How does an antibody grip a surface with so few deep handholds? The target is an antibiotic biosynthesis monooxygenase from Gammaproteobacteria, and the site is largely helical, with alanines and other nonpolar residues set among acidic ones. A binder must fit that shallow relief while accommodating the charges.

Target: MSEITLQGYILVPEEDLAAVVAELPMHIALTLQESGCKAFEVTQDSGDARIFRVYEKFSNRSAFEAHQSRVEGSLWGSITANAERHYDISEGS

Starting antibody Fv: VH: QVQLVESGGGLVKPGGSLRLSCAASGFTSKSSAASWVRQAPGKGLEWVGRIISTKKVVTTDYAAPVKGRFTFSRDDSKNTLYLQMSSLKTEDTALYYCTTLVPGLSGYLAYSEYWGQGTLVTVSS VL: DIQMTQSPSSLSASVGDRVTITCRASQSVVPFLNWYQQKPGKAPKFLIYAYYNLAGGVPSRFRGSGSGTDFTLTISSLQPEDFATYYCQQFFGHSYTFGQGTKVEIK

Predicted starting complex, target first:
Amino acid sequence: MSEITLQGYILVPEEDLAAVVAELPMHIALTLQESGCKAFEVTQDSGDARIFRVYEKFSNRSAFEAHQSRVEGSLWGSITANAERHYDISEGS
Amino acid sequence: QVQLVESGGGLVKPGGSLRLSCAASGFTSKSSAASWVRQAPGKGLEWVGRIISTKKVVTTDYAAPVKGRFTFSRDDSKNTLYLQMSSLKTEDTALYYCTTLVPGLSGYLAYSEYWGQGTLVTVSS
Amino acid sequence: DIQMTQSPSSLSASVGDRVTITCRASQSVVPFLNWYQQKPGKAPKFLIYAYYNLAGGVPSRFRGSGSGTDFTLTISSLQPEDFATYYCQQFFGHSYTFGQGTKVEIK
């Protein structure tokens, strides 16, 4: 029964930035509807428009893995395919 | 300097077809997100649909009243967006605007939304 | 689809007045709500995004606020150039609905 916390940021190529902005609302909405999603926050950095800071919390690893699988097959996954991901994932506490 | 110019509007009979164009100029990079918005005479704004276009994916979403009748596309060689309208109805009469998102020049204001002046479509017998 | 209801439909005000326009969504859209200003014969102007952020070049007398389903646009001291129609728009989903508009007129 260990909660999974993911936090960090993605760095989006400038040419994909408008698409990321346009799809972000749906990505947040779909994630918040997932069973086991306890928190999901994505905010654009005020200093660098290409950076989107991410905080995610899931009730267990199964919920987190279900989220990852859905994202992989989603429009968001396609739009962010060329983004650099810089995440820390922790379990429990 | 940055400009969106719509064209292709005109008078068409119900059941007819028309293709609108939105030519973009003055942009330093091509935008990956755009919309069409319409405004019937004397009425409010109505979103028509959007196109998201990256190297990896092109996807479109449409408002319910136009789904199945309107199709968005893009010609990257001309930096032009198209709205193909078919099975036109009198309630499609409106001024049609294209809009696009552009990354801002300052980091904290990452986006601007630009609008054209619109092109008028009149659907009448 | 998410319905957006603005109130009032119109209002009359004098230069210097404080003006408040409300927009209600049929479900939570936070933070994905924009405001636009439109003058007669002109294209809409992008005013506020993510319900409280001013777009570039927008005067500080404009303020957006809200929570959950209820959003407000406030003009702290109305200027002659602010007489226009104002629209809210949600972009939470793949269907970006507008409110019906609020016309701000000279008293």

H: and L: mark the binder's heavy and light chains, each numbered sequentially, and unprefixed residues belong to the target. Each round mutates the baseline, the best design so far. All structures and outcomes come from a prediction model, and real binding may differ.

## Round 1

Does H:R50->F/H:I52->Q leave affinity intact?

Result: No, predicted affinity drops sharply, and the baseline stays.

In CDR-H2, H:R50 forms a salt bridge with E23 and hydrogen-bonds to the A22 backbone, while H:I52 rests on A19, A22 and I79. The variant cannot be placed reliably. Removing a charge partner and making a nonpolar contact polar could each be responsible.

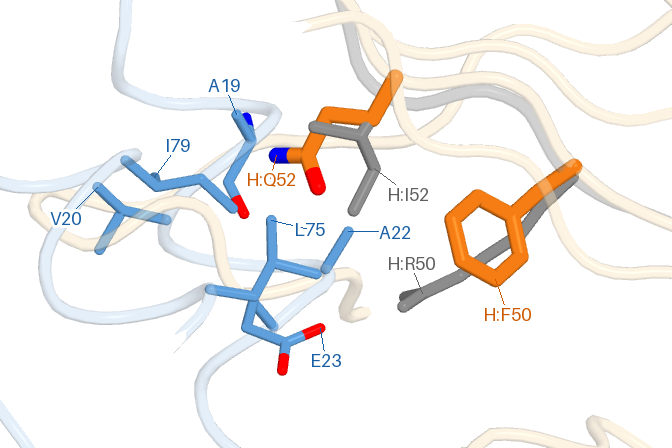
H:R50->F/H:I52->Q overlaid on the earlier pose near A19, A22, E23 and I79, with old side chains gray, new ones orange and target residues blue. Each close-up shows one of several predicted models, with close polar atoms joined by dashes; the text follows the consensus of the predictions, so the two can differ.

## Round 2

Does H:S32->G/H:V57->I lose or gain affinity?

Result: Neither, by prediction, so the baseline stands.

Glycine in CDR-H1 gives up serine's hydrogen bonds to the E15 and A19 backbone, which suggests they are dispensable. In CDR-H2, isoleucine keeps valine's contact with S78 but loses L75.

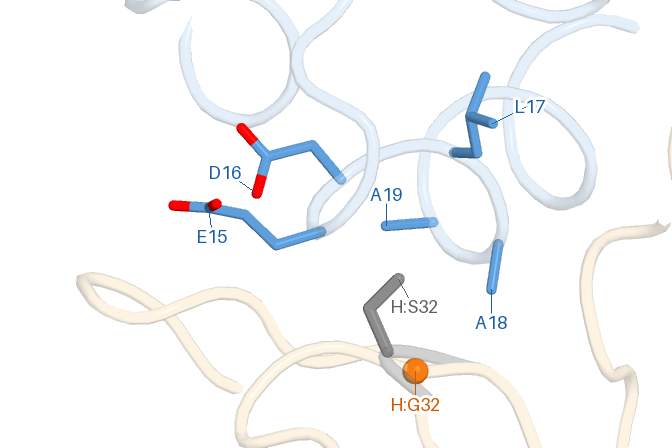
H:S32->G beside E15, A18 and A19.

## Round 3

Is H:A110->L/L:F32->W a favourable change for binding?

Result: Yes, it is predicted to be favourable and becomes the baseline.

In CDR-H3, alanine only grazes Q44 and A49, whereas leucine reaches A18, V21 and A22. In CDR-L1, tryptophan covers P25 and I28 as phenylalanine did. Both offer more nonpolar surface to a nonpolar helix face, a plausible benefit that cannot be assigned to either alone.

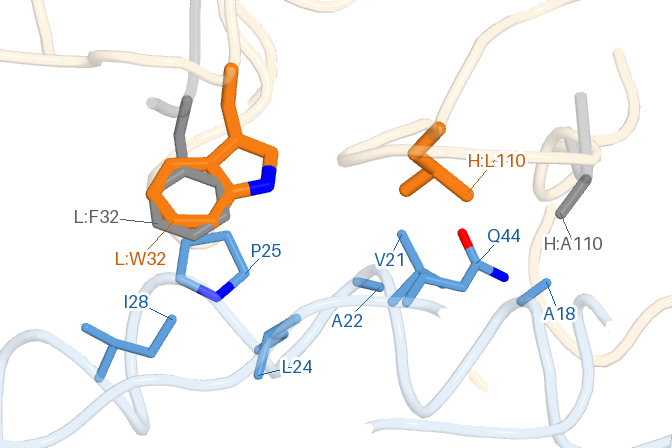
H:A110->L/L:F32->W with A18, V21, A22, P25 and I28.

## Round 4

After H:S32->Y/H:R50->Q/H:K56->Y/H:L105->I, does the binder hold the target more or less avidly?

Result: Far less avidly, the model suggests, and the baseline is unchanged.

No trustworthy pose emerges. H:S32 sits against the backbone of E15 and A19, where tyrosine may not fit. However, H:K56 in CDR-H2 also touches A81, and H:R50 and H:L105 (CDR-H3) skim the target, so the cause is uncertain.

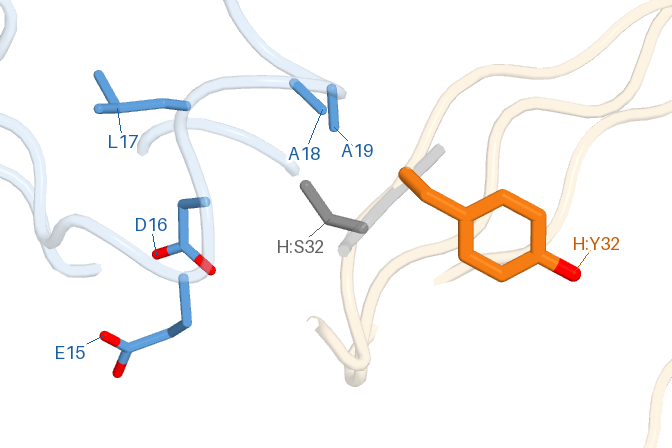
H:S32->Y beside E15, D16 and A19.

## Round 5

Would you keep H:P103->V/L:Y52->D or drop it?

Result: Keep it as the new baseline, since predicted binding improves.

Valine in CDR-H3 retains proline's contacts with L17 and V21, though not A18. Nearby, the H:G107 backbone gains a hydrogen bond to Q44, and H:L109 meets A18. Removing proline's ring may let the loop settle differently. Position L:52 in CDR-L2 has no lasting contact either way, but an indirect contribution is possible.

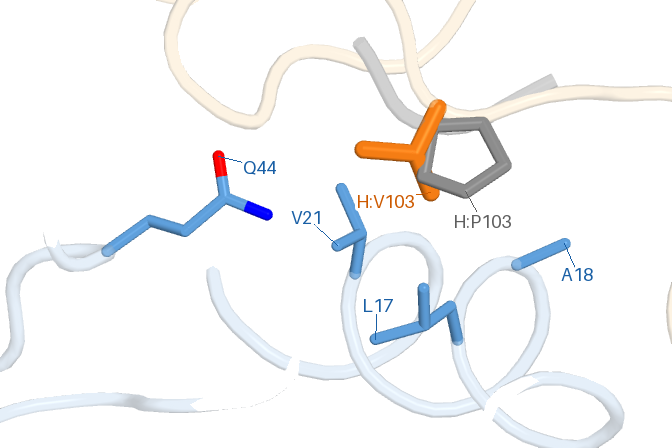
H:P103->V with L17, A18, V21 and Q44.

## Round 6

Could H:S31->T/H:A33->V boost binding?

Result: No, it is expected to reduce binding, and the baseline stays.

In CDR-H1, valine extends alanine's contact from A18 to A19 and A22, while threonine loses serine's faint touch on A18. Between them, H:S32 loses its packing on D16 and A19. The gain at one position may come at its neighbour's expense.

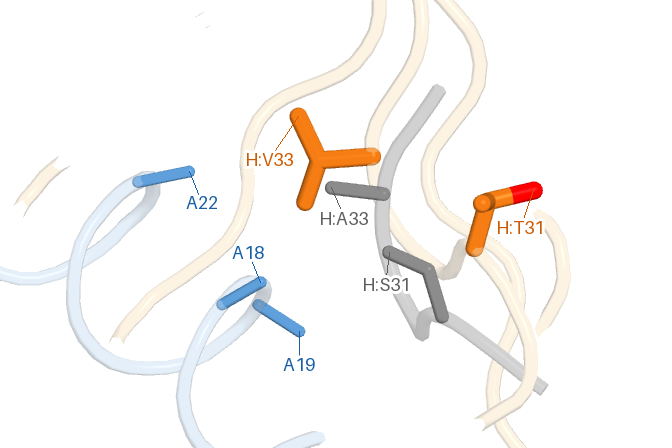
H:S31->T/H:A33->V facing A18, A19 and A22.

## Round 7

Does affinity survive H:T54->R/L:W32->F/L:F91->L?

Result: No, computed affinity falls steeply, so the variant is set aside.

In the baseline, H:T54 in CDR-H2 touches D16, L:W32 covers P25 and I28, and L:F91 in CDR-L3 brushes P25. The variant has no dependable pose. Shrinking both aromatics may weaken the cover over P25, or arginine may be too long despite the nearby acid.

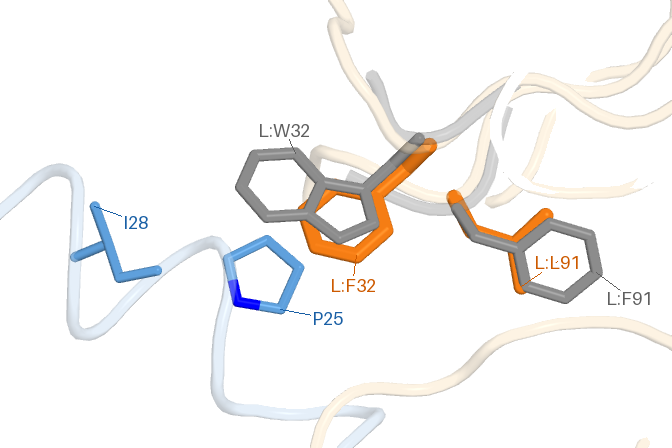
L:W32->F/L:F91->L overlaid on the earlier pose beside P25 and I28.

## Round 8

Could you tell me whether L:V30->L/L:F91->Y/L:F92->L loses or gains affinity?

Result: It gains predicted affinity and becomes the baseline.

In CDR-L3, tyrosine settles against P25, which phenylalanine only brushed, and aromatic rings often pair well with proline. L:L92 keeps P25 but releases A29, while position L:30 in CDR-L1 stays out of contact. The H:R50 salt bridge to E23, which had faded, returns as the H:G107 hydrogen bond disappears, so the benefit may be distributed.

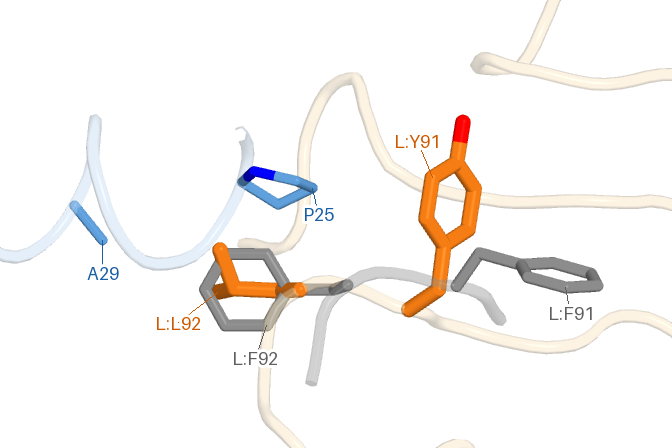
L:F91->Y/L:F92->L with P25 and A29.

## Round 9

Would H:R50->N/H:K56->S/H:L101->F/H:Y111->R be favourable for binding?

Result: No, the prediction is unfavourable, and the baseline holds.

Asparagine forfeits the E23 salt bridge, and serine trades lysine's packing on A81 and N82 for a hydrogen bond to N82. In CDR-H3, phenylalanine matches leucine's contacts with A18 and V21, but arginine scarcely reaches V21, where tyrosine rested. Lost charge pairing and lost nonpolar cover are both plausible costs.

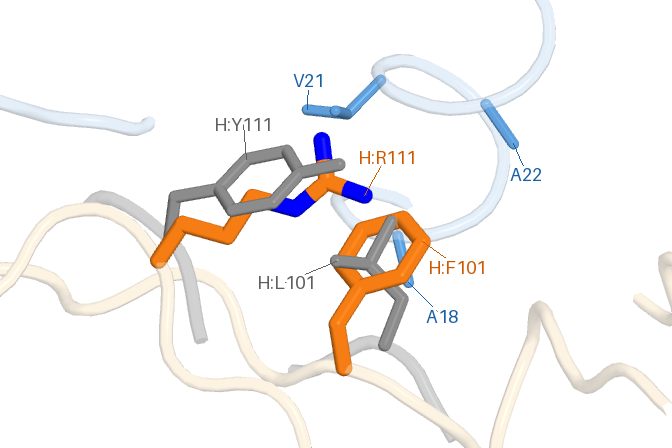
H:L101->F/H:Y111->R near A18, V21 and A22.

## Round 10

With H:S32->V/H:T54->N/H:K55->Y/L:Y91->M, is the target bound more or less avidly?

Result: Much less avidly in the model, so the baseline remains.

The binder adopts a different pose. H:V32 lies far from serine's partners, grazing M26, and H:N54 leaves D16 for E23, L30 and L75. H:Y55 in CDR-H2 loses lysine's faint contact with E15, and L:M91 loses P25. With the whole interface moved, no single cause stands out.

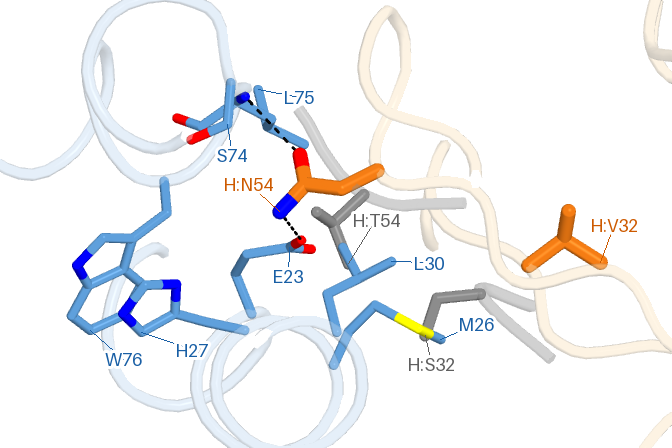
H:S32->V/H:T54->N, with the old binder overlaid on the new pose, near E23, M26, L30 and L75.

## Round 11

Should we keep or drop H:I52->L/H:T59->M/H:Y108->P/H:L110->M?

Result: Drop it, because predicted binding suffers badly.

H:L52 keeps A19 but exchanges I79 for A22. H:M59 in CDR-H2 still meets L75, yet nearby H:V57 loses L75 and I79, suggesting a poorer fit to that helix. In CDR-H3, position H:110 moves from A49, its current partner, to Q44. Position H:108 makes no stable contact either way, though proline could distort the loop.

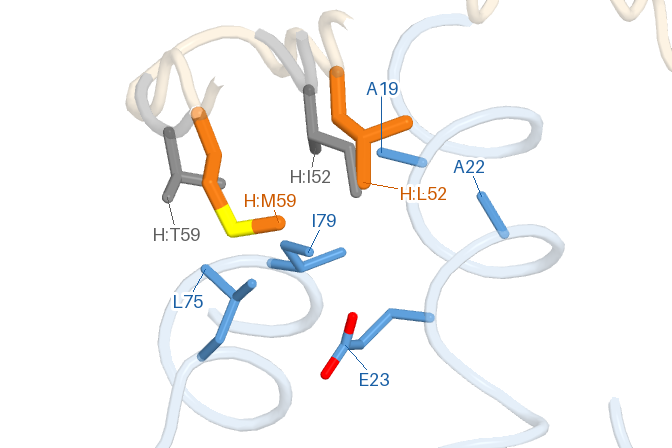
H:I52->L/H:T59->M with A19, A22, L75 and I79.

## Round 12

Might H:S32->A/H:T59->S strengthen binding?

Result: No, modelled binding stays about level, and the baseline is retained.

Alanine nestles against A18 and A19 without serine's hydrogen bonds, and H:S59 touches L75 as threonine did. Taken with round 2, this suggests that small size matters more than a hydroxyl at H:32.

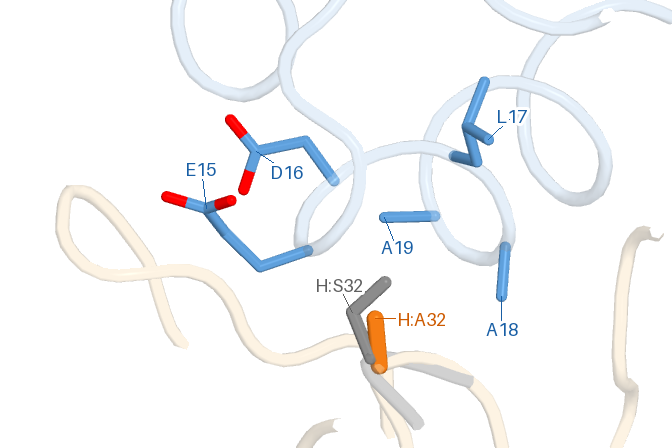
H:S32->A beside E15, A18 and A19.

## Round 13

Does H:S29->F/H:S31->T/H:A33->V/L:H94->L leave affinity intact?

Result: Predicted affinity actually increases, making this the baseline.

H:V33 again spans A18, A19 and A22, and H:T31 now meets E15, while position H:29 in CDR-H1 stays off the target. In CDR-L3, leucine keeps histidine's contact with M26 but gives up E23. L:W32 also reaches L24. The H:S32 hydrogen bonds and H:R50 salt bridge vanish, so nonpolar fit apparently compensates. The pair from round 6 fares differently here, perhaps through its new companions or the changed light chain.

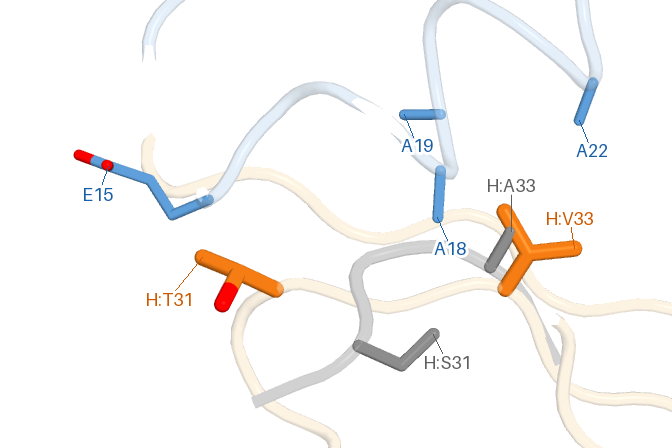
H:S31->T/H:A33->V with E15, A18, A19 and A22.

## Round 14

Is affinity lost or gained with H:T54->K/H:V103->L?

Result: A great deal is predicted to be lost, and the baseline stays.

H:T54 now rests on I79, and H:V103 fits against L17, A18 and V21. The variant yields no convincing pose. Both replacements are longer and may crowd snug positions, and lysine also brings charge beside nonpolar I79.

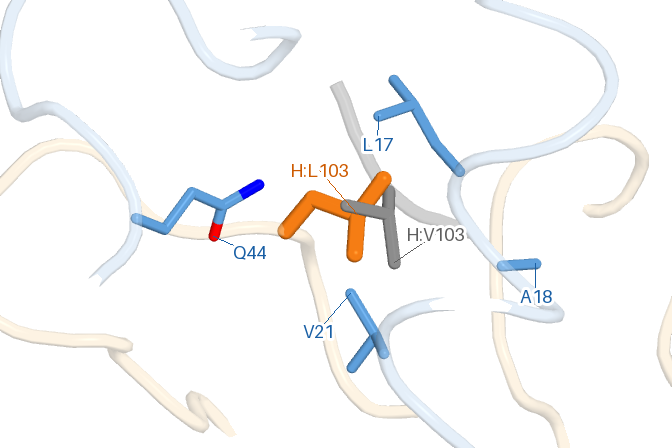
H:V103->L with L17, A18 and V21.

## Round 15

Could you say whether H:A34->M/H:S112->N/L:S95->P favours binding?

Result: It is computed to be roughly neutral, so the baseline stands.

These positions, in CDR-H1, CDR-H3 and CDR-L3, make no lasting target contact before or after. Elsewhere, H:T31 hydrogen-bonds to the E15 backbone and the E23 salt bridge returns, while L:W32 loses I28, with no evident net benefit.

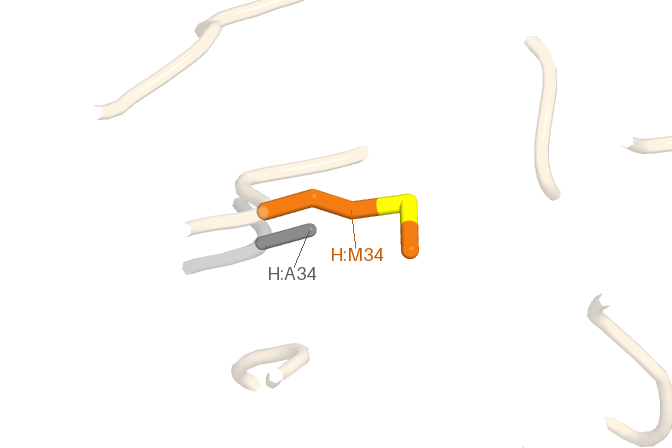
H:A34->M, with no target residue close enough to draw.

## Round 16

After H:S53->K/H:L101->V/H:V103->P/L:G93->R, is binding more or less avid?

Result: Less avid, by prediction, and the baseline is kept.

Proline loses valine's contact with V21, and shortening H:L101 removes another light touch on it. H:K53 in CDR-H2 loses serine's slight contact with A19. In CDR-L3, arginine reaches M26, which glycine only grazed, but L:L94 loses it. Uncovering V21 may be costly, even though the E23 salt bridge reappears.

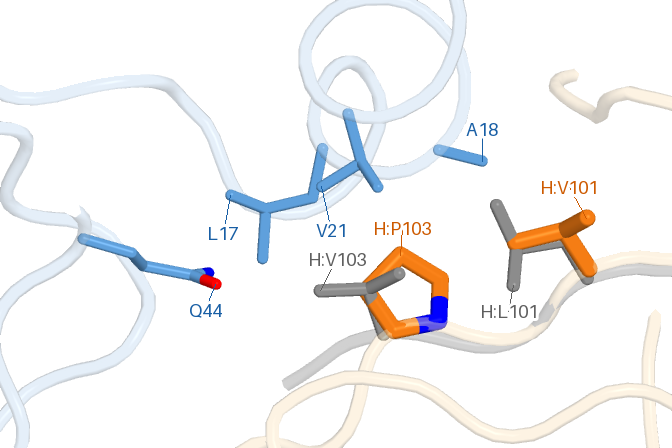
H:L101->V/H:V103->P near L17, A18 and V21.

## What the target asks for

The best design comes from round 13 and carries the mutations of rounds 3, 5 and 8 as well. It is predicted to bind far better than the start, with a confidently modelled interface.

Its sequence: VH: QVQLVESGGGLVKPGGSLRLSCAASGFTFKTSVASWVRQAPGKGLEWVGRIISTKKVVTTDYAAPVKGRFTFSRDDSKNTLYLQMSSLKTEDTALYYCTTLVVGLSGYLLYSEYWGQGTLVTVSS VL: DIQMTQSPSSLSASVGDRVTITCRASQSVLPWLNWYQQKPGKAPKFLIYAYDNLAGGVPSRFRGSGSGTDFTLTISSLQPEDFATYYCQQYLGLSYTFGQGTKVEIK

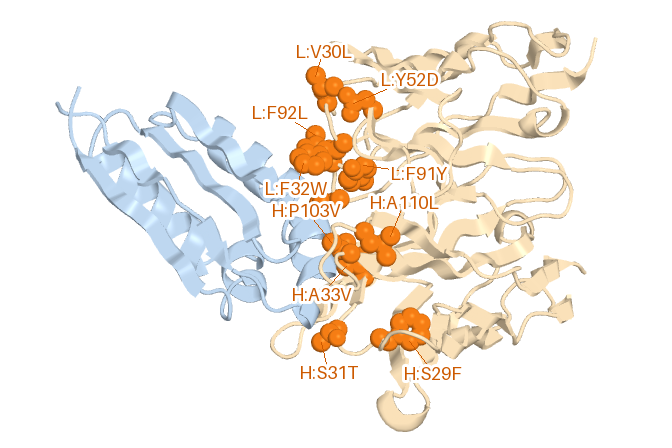
The whole final complex, with the target pale blue, the binder pale orange and side chains that differ from the start as orange spheres.

The predictions favour close nonpolar cover along the helical stretch from L17 to I28. Compact branched residues at H:33, H:52 and H:103 meet L17, A18, A19, V21 and A22, with aromatic H:Y111 also on V21. Aromatics at L:32 and L:91 and leucine at L:92 gather around P25, and L:L94 covers M26. At the edges, modest side chains at H:54, H:57 and H:59 rest on I79, S78 and L75, while H:T31 meets E15 and H:L109 meets Q44 and A49.

The predictions also favour a small residue at H:32 and arginine at H:50, although its salt bridge comes and goes. They discourage long charged residues at H:54, leucine or proline at H:103, and thinner cover over V21 or P25. Because every mutation arrives with others, these preferences remain inferences from combinations.